# An antibody interface with a DUF2635 domain-containing protein

The target was a DUF2635 domain-containing protein from Rhodospirillaceae.

Target sequence: MFVIPAPAGADLPGTHLRVLDPDTGRALPETGAEVPATPYWLRRLAEGDVIVPAPARPRKSAQE

Starting antibody Fv, with the heavy (H:) and light (L:) chains each numbered sequentially: VH: EVQLVESGGGLVQPGGSLRLSCAASGFEVYNRKIHWVRQAPGKGLEWVASIHLLLKIISYADSVKGRFTISADTSKNTAYLQMNSLRAEDTAVYYCARNRPRPPGEPLDIPNSALKYWGQGTLVTVSS VL: DIQMTQSPSSLSASVGDRVTITCRASQSISSVVAWYQQKPGKAPKLLIYSDSNLQSGVPSRFSGSRSGTDFTLTISSLQPEDFATYYCQQEHNNLVTFGQGTKVEIK

Structure prediction before any mutation:
């Protein structure tokens, strides 16, 4: 799954959290990376540390 | 700036229905768990439900299972609480809430379940 | 199911007093506890996250600690603006539980 580090709080627009990738030992790129659906990455999604890029707007969300 | 605004509260008869809205700004509801928490007059906080739309994780308190449905609409960036078969004990101020942003440098192994952002609430009164 | 039993349900104190509020989990949990302050007519305000961490902008007279299944909020020197109701909160298996609250009143 492709993920991006979340923005670093509402007070710092244009900056992103530094999210360590345990497999590479390096932070995710600000532009994102493909990551496996492991418990680690699902936890990062659940807690809002990484996000899936928003689809092009406007989006019809009725199918979601 | 993250904001949450509840709406849709009002007076409703027992057995009736009402839909609450939680309009979000400053983040995408698709990527964040949204909670509903209620507070009956003069009483404590009671968690009601949560949704993580991306992960398709929905949870309810036992007191509302089968009567309430939580949902979200990414095109409107809004979460909803559909309340059916309303009872007098459902009378409360209903808040929506979201977890705090993790600050730079905080270890990721620390759980981030604390709720930083709250709306001002919407009052639901269930009365004959 | 994790229950959070908060004590006391109310207390009276004077400005300058040390105040201690306790939440007890019904069983050992691996999750963390948050503490909230709420004033009448307002939404709850986050004070402490992850048992003992002070939320940004919260005065340092507030502190949290954990010992086994007991979680404690301490106000080292009570101020006039601290008269409010306090709640603990945890999340376990996507279920959230609040303590029933502690009302802190002026003596």
């Amino acid at each position: 799954m492709f993920v991006i580090p979340a923005p670093a709080g509402a007070d710092l627009p244009g900056t992103h959290l530094r999210v360590l990738d345990p497999d590479t030992g390096r932070a995710l790129p600000e532009t994102g990376a493909e990551v496996p659906a492991t418990p680690y990455w699902l936890r990062r999604l659940a807690e809002g540390d990484v996000i899936v890029p928003a689809p092009a707007r406007p989006r019809k969300s009725a199918q979601e | 700036e993250v904001q949450l605004v509840e709406s849709g509260g009002g007076l409703v008869q027992p057995g009736g229905s009402l839909r609450l809205s939680c309009a979000a700004s400053g983040f995408e509801v698709y990527n964040r768990k949204i909670h509903w928490v209620r507070q009956a007059p003069g009483k404590g906080l009671e968690w009601v439900a949560s949704i993580h739309l991306l992960l398709k994780i929905i949870s309810y308190a036992d007191s509302v299972k089968g009567r309430f449905t939580i949902s979200a609409d990414t095109s409107k960036n809004t979460a909803y609480l559909q309340m059916n078969s309303l009872r007098a004990e459902d009378t409360a101020v209903y808040y929506c809430a979201r977890n705090r942003p993790r600050p730079p440098g905080e270890p990721l192994d620390i759980p981030n379940s604390a709720l930083k952002y709250w709306g001002q609430g919407t009052l639901v009164t269930v009365s004959s | 199911d994790i229950q959070m039993t908060q004590s006391p349900s109310s207390l009276s104190a004077s400005v300058g007093d040390r105040v201690t509020i306790t939440c007890r989990a019904s069983q050992s949990i691996s999750s963390v506890v948050a503490w909230y302050q709420q004033k009448p007519g307002k939404a709850p305000k986050l004070l402490i996250y992850s048992d003992s961490n002070l939320q940004s902008g919260v005065p340092s007279r507030f502190s949290g600690s954990r010992s086994g299944t007991d979680f404690t909020l301490t106000i080292s020197s009570l101020q006039p603006e601290d008269f409010a109701t306090y709640y603990c909160q945890q999340e376990h298996n996507n279920l959230v539980t609040f303590g029933q609250g502690t009302k802190v009143e002026i003596k």

All structures and changes in binding reported here were predicted by computation, and none was measured.

## The target helix and the loop around G9

Adding H:H52D to the starting design, which served as the initial reference, was predicted to make binding much weaker. In CDR-H2, the histidine had donated a hydrogen bond to the backbone of target L45 and rested against A46 (residues without a prefix belong to the target). With aspartate, no reliable bound arrangement emerged. A carboxylate cannot donate that bond and would probably be repelled by the carbonyl oxygens near the end of the helix.

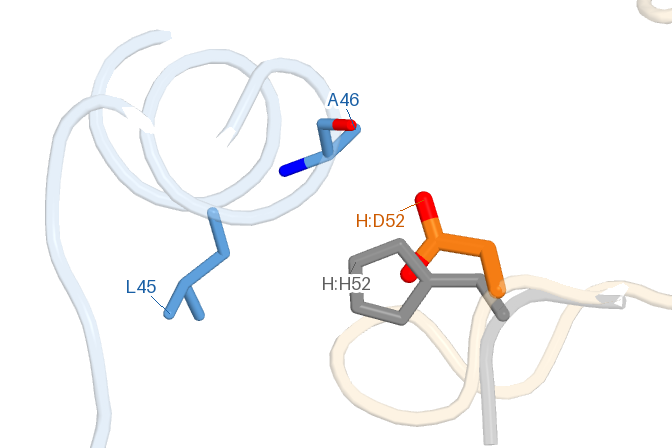
H:H52D laid onto the earlier design's pose beside L45 and A46, with the old side chain in gray, the new one in orange and target residues in blue. Only one of the repeated predictions is pictured each time, with dashes for its possible hydrogen bonds; a bond that most other predictions lack is treated as absent in the text.

If H:P101L were made, binding would probably be almost untouched. This CDR-H3 proline lay against G9, whereas leucine only grazed P7, A8 and G9. That stretch offers little side-chain surface for a larger hydrophobic residue to bury, which may explain the indifference. The reference was retained.

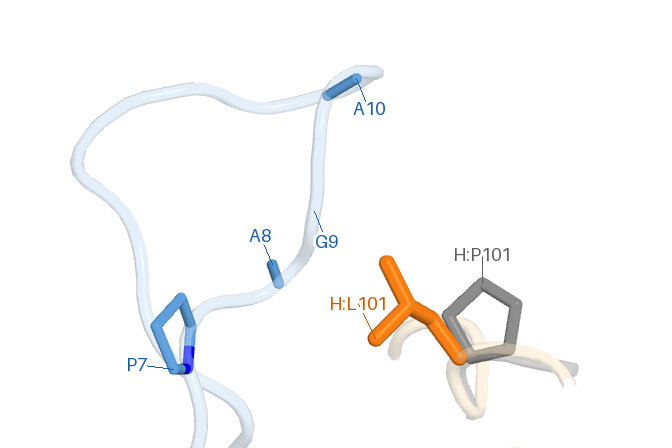
H:P101L beside target P7, A8, G9 and A10.

The computed outcome of combining H:L55G, H:R102T and H:I110V was negative for binding. H:L55 in CDR-H2 had covered L45 and A46, while H:R102 in CDR-H3 had lain against L17 and D49 and formed salt bridges with E47 and D49. H:I110 had only skimmed E47. The variant adopted a different pose, in which the glycine, threonine and valine made only faint contact with L12, G48 and A10, respectively. Losing both helix packing and charge pairing was a plausible cause, although the individual contributions could not be separated.

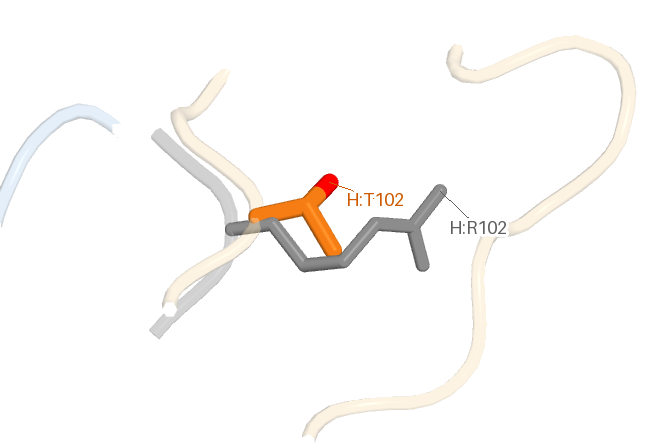
H:R102T with the old binder laid onto the new pose, where no target residue is close enough to be drawn.

## CDR-H3 around R44, E47 and D49

With H:S113K, binding was expected to increase relative to the reference. The serine, late in CDR-H3, had no persistent contact with the target, and the lysine just reached E47. The contact was slight, but a long, positively charged side chain near this glutamate could plausibly add electrostatic attraction. This variant became the reference.

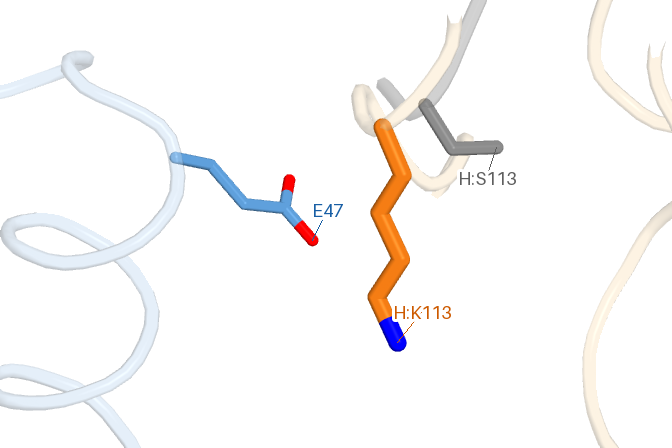
H:S113K beside target E47.

The prediction for H:R102K was that it weakened binding. Arginine had bridged both E47 and D49, despite lying near the positive charge of R44. Lysine lay against L17 and D49 but kept the salt bridge only to D49. Elsewhere, H:K113 paired with E47, H:N31 met V52 and H:P101 met G9, while H:N112 lost its packing on E47. Positive charge alone therefore seemed insufficient, probably because the broad guanidinium group can span neighbouring carboxylates better than an amine can.

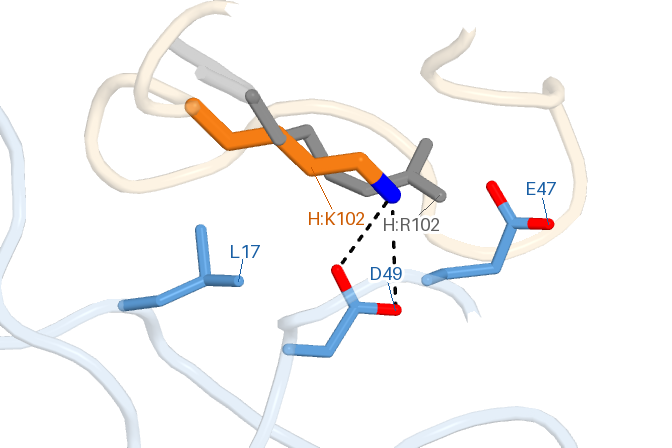
H:R102K with target L17, E47 and D49.

Introducing H:L108P was likewise predicted to loosen binding. This CDR-H3 leucine had nestled against V19, R44 and D49 while its backbone hydrogen-bonded to R44. Proline preserved the backbone bond but gave up the packing, suggesting that the reach of the leucine side chain mattered in its own right.

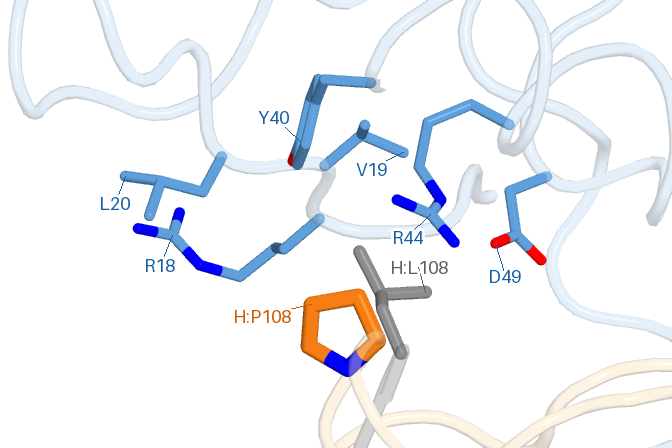
H:L108P among target V19, R44, D49 and their neighbours.

If H:Y30W, H:L54D and H:L108W were made together, binding would probably be severely compromised. H:Y30 in CDR-H1 had rested on V52, A54 and P55, H:L54 in CDR-H2 on L45 and V52, and H:L108 on V19, R44 and D49. No dependable complex was obtained, so the new contacts were unknown. Aspartate would put a charge against a hydrophobic patch, and either tryptophan might crowd its site, but no single mutation could be held responsible.

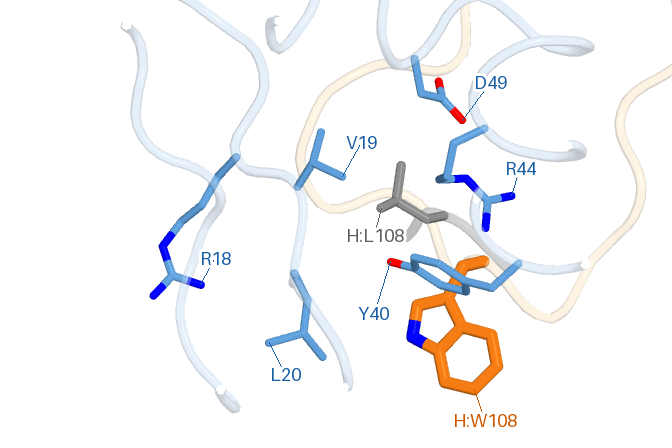
H:L108W laid onto the earlier design's pose, near target V19, Y40, R44 and D49.

## The margins of the interface

The computed effect of H:E28D on binding was essentially flat. The CDR-H1 glutamate had formed a salt bridge with R57, near the target's C-terminus, and the shorter aspartate lay against A54 instead. An exposed ion pair competes with water and may contribute little, which would account for its painless loss. The mutation was not carried forward.

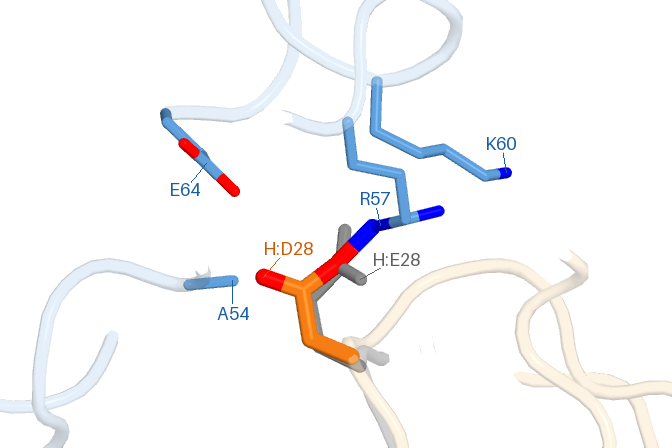
H:E28D with target A54, R57, K60 and E64.

Once H:Y30L, H:P103S and H:P104R were combined, binding was expected to rise above that of the reference. Leucine at H:30 kept the contact with V52 but not those with A54 and P55. In CDR-H3, H:S103 brushed G9 as well as the L17 that proline had grazed. H:R104 exchanged the proline's contacts with A8 and L12 for packing against R18, despite their like charges.

The surrounding loop also adjusted. H:P101 settled on G9, and H:R102 gained packing on L17 and a backbone-to-backbone hydrogen bond with G9, while H:L108 lost contact with D49 and H:N112 its packing on E47. Removing consecutive prolines may have freed the loop to fit more closely, but none of these mutations was tested alone. All three entered the new reference.

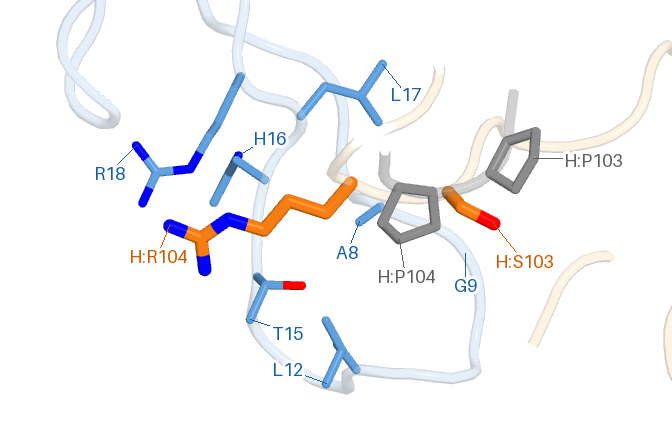
H:P104R and H:P103S beside the target loop that includes A8, G9, L12, L17 and R18.

On this background, the prediction was that H:P101L left binding about unchanged. Leucine now lay against both A8 and G9, where proline had met only G9. The fuller contact brought no evident benefit, consistent with a shallow site that accepted either residue, and proline stayed.

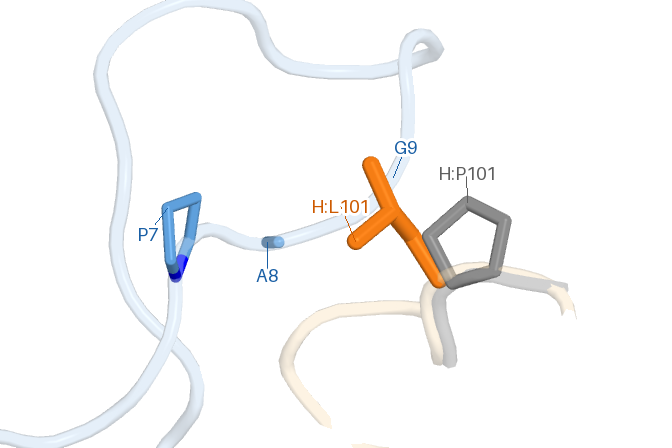
H:P101L against target P7, A8 and G9.

## The helix face and its flanking residues

Adding H:L55F was predicted to make binding weaker. Phenylalanine kept the leucine's contacts with L45 and A46 and extended to L42. At the same time, the hydrogen bond from H:H52 moved from the backbone of L45 to that of A46. The ring may thus have displaced CDR-H2 along the helix, at a cost that the added hydrophobic contact did not repay.

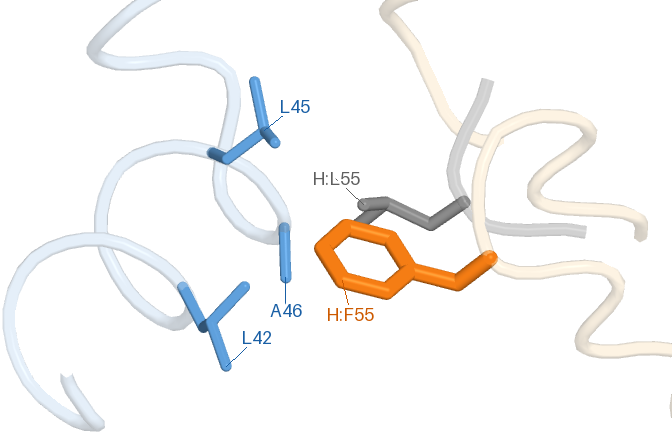
H:L55F against target L42, L45 and A46.

If H:L108R were made, binding would probably be impaired. Both the packing on V19 and R44 and the backbone hydrogen bond to R44 disappeared, leaving the new arginine close to the like charge of R44. The site appeared to favor a nonpolar group that could lie along the aliphatic part of the target's arginine.

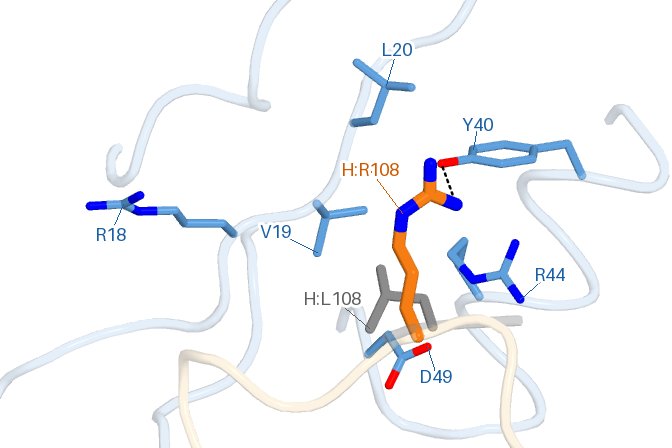
H:L108R near target R18, V19, R44 and D49.

The computed outcome for H:R32S was unfavorable to binding. The CDR-H1 arginine had covered G48, just beyond the helix, and hydrogen-bonded to its backbone, whereas serine made no lasting contact. H:N99 also lost its bond to the E47 backbone and H:L30 its contact with V52, although H:N31 gained contact with V52 and the framework residue H:N77 with R57. Serine was probably too short to cover the glycine and support the adjacent contacts.

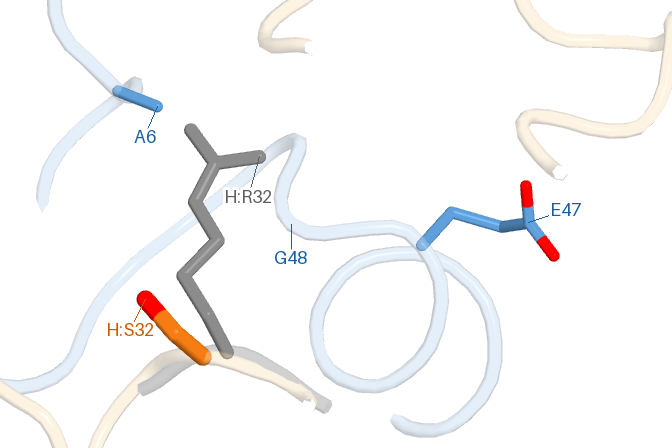
H:R32S near target A6, E47 and G48.

With H:L108H, binding was expected to fall below that of the reference. Histidine nevertheless retained the packing on V19 and R44 and the backbone bond to R44. It also reached D49 and hydrogen-bonded to the R18 backbone, while H:R104 formed a salt bridge with E30. These contacts did not explain the decline. One possibility was the cost of burying a polar ring, in keeping with leucine having also outperformed proline and arginine here.

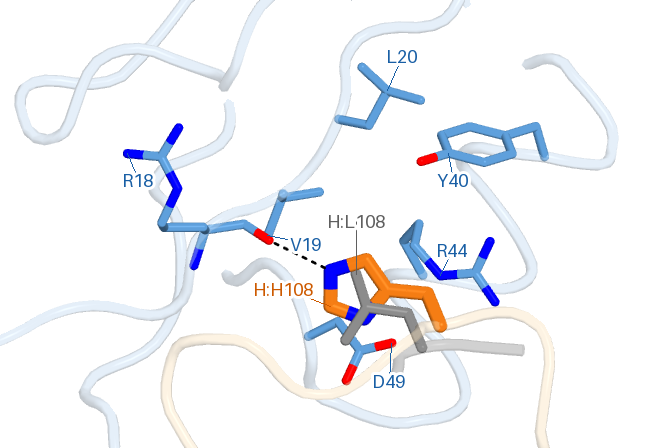
H:L108H among target R18, V19, R44 and D49.

The prediction for H:R102Y was a large loss of binding. Arginine had supplied salt bridges to E47 and D49, packing on L17 and D49, and a backbone bond with G9. The tyrosine variant could not be placed on the target with any certainty. A rigid, neutral ring cannot reproduce that charge pairing, and together with the lysine result this pointed to a specific need for arginine.

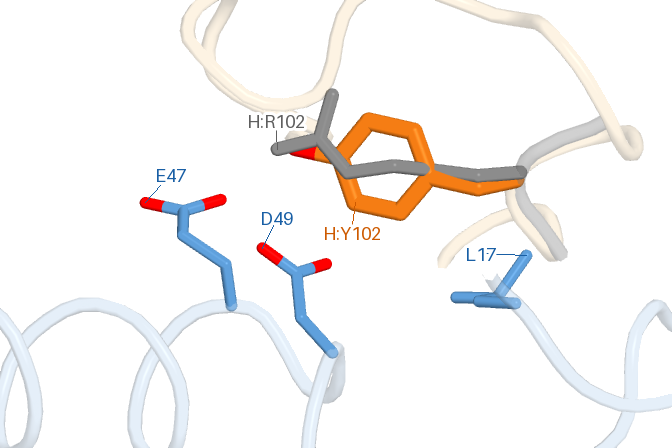
H:R102Y with target L17, E47 and D49.

## The surfaces around G9 and G48, and outlying positions

Introducing H:S103T was predicted to make no real difference to binding. Serine had lightly touched G9 and L17, and threonine did the same while also grazing A8. The added methyl group apparently found nothing substantial to pack against, and serine was kept.

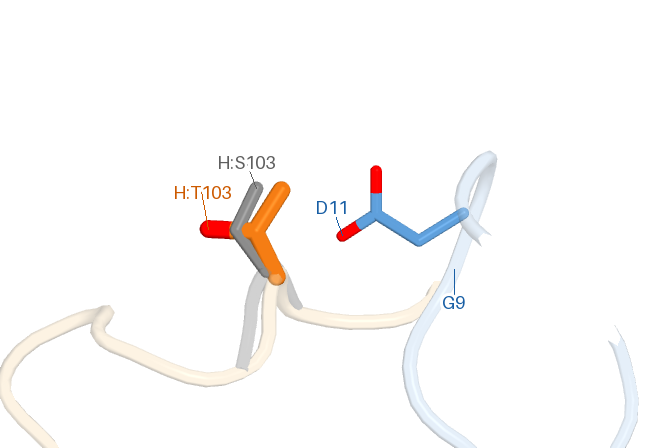
H:S103T beside target G9 and D11.

If H:R32Y were made, binding would probably be improved. Tyrosine gave up the arginine's hydrogen bond to the G48 backbone but still covered G48 and additionally reached I51. Glycine leaves the backbone open to a flat ring, and isoleucine offers an adjoining hydrophobic surface. Taken with the serine result, this suggested that coverage mattered more here than charge or the hydrogen bond. The variant became the reference.

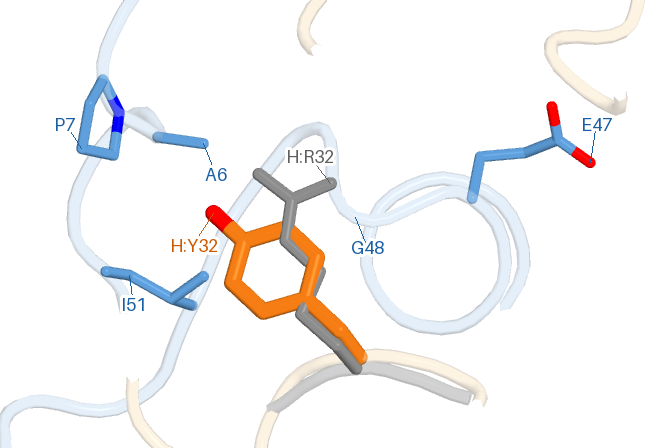
H:R32Y with target G48, I51 and the nearby A6, P7 and E47.

The computed result of combining H:K33R, H:I58T and L:V32G was neutral for binding. These positions, in CDR-H1, CDR-H2 and CDR-L1 respectively, had no sustained contact with the target before or after mutation, which probably explained the lack of effect. The reference was left as it stood.

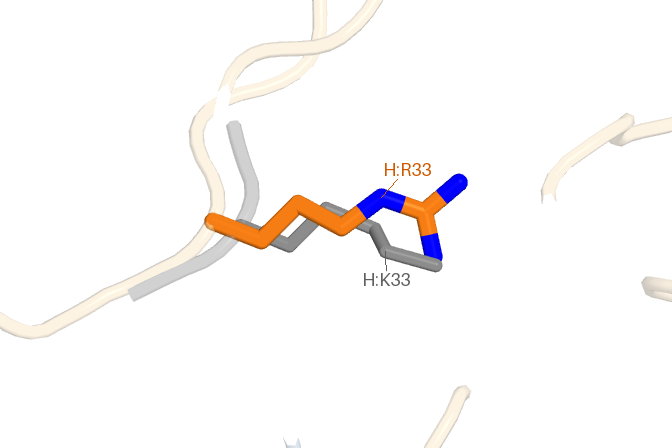
H:K33R, with no target residue close enough to be drawn.

## The interface as a whole

The best design carried H:Y30L, H:R32Y, H:P103S, H:P104R and H:S113K, and was predicted to bind far better than the starting antibody.

Final sequence: VH: EVQLVESGGGLVQPGGSLRLSCAASGFEVLNYKIHWVRQAPGKGLEWVASIHLLLKIISYADSVKGRFTISADTSKNTAYLQMNSLRAEDTAVYYCARNRPRSRGEPLDIPNKALKYWGQGTLVTVSS VL: DIQMTQSPSSLSASVGDRVTITCRASQSISSVVAWYQQKPGKAPKLLIYSDSNLQSGVPSRFSGSRSGTDFTLTISSLQPEDFATYYCQQEHNNLVTFGQGTKVEIK

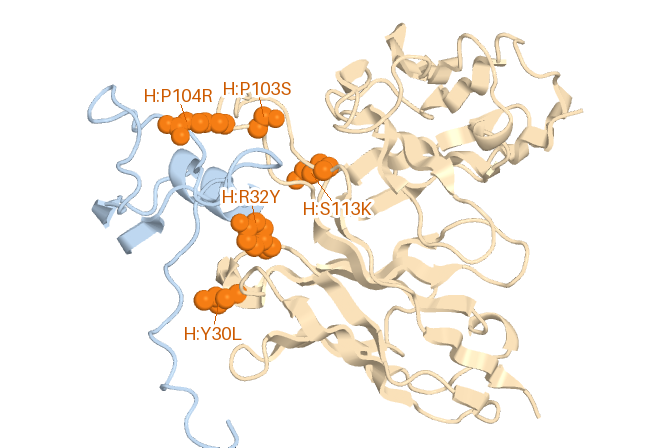
The final complex, with the target in pale blue, the binder in pale orange and the side chains that differ from the start as orange spheres.

The confidently modelled interface was carried by the heavy chain and centred on the end of the target helix and the residues just beyond it. At the acidic pair E47 and D49, the predictions favored arginine at H:102, supported by lysine at H:113, which formed a salt bridge with E47 in the final model. Against V19 and R44 they favored leucine at H:108. Along L45 and A46 they favored the hydrogen-bonding histidine at H:52 and leucine at H:55, with H:L54 extending the packing to V52. Over G48 and I51, tyrosine at H:32 did best.

Hydrogen bonds from H:N31 to the V52 backbone, from H:N99 to the E47 backbone and from the H:N112 backbone to E47 were also present, though these positions were never mutated. H:L30, H:S103 and H:R104 were favored only as a set, with H:R104 finally lying against T15 and R18 and pairing with E30. Positions H:28, H:101 and H:103 tolerated the substitutions tried.

The predictions argued against aspartate at H:52, lysine or tyrosine at H:102, a bulky ring at H:55, a short side chain at H:32, and proline, arginine or histidine at H:108. Overall, they favored positive charge directed at E47 and D49 and well-sized packing residues around it, and they did not reward added contacts for their own sake.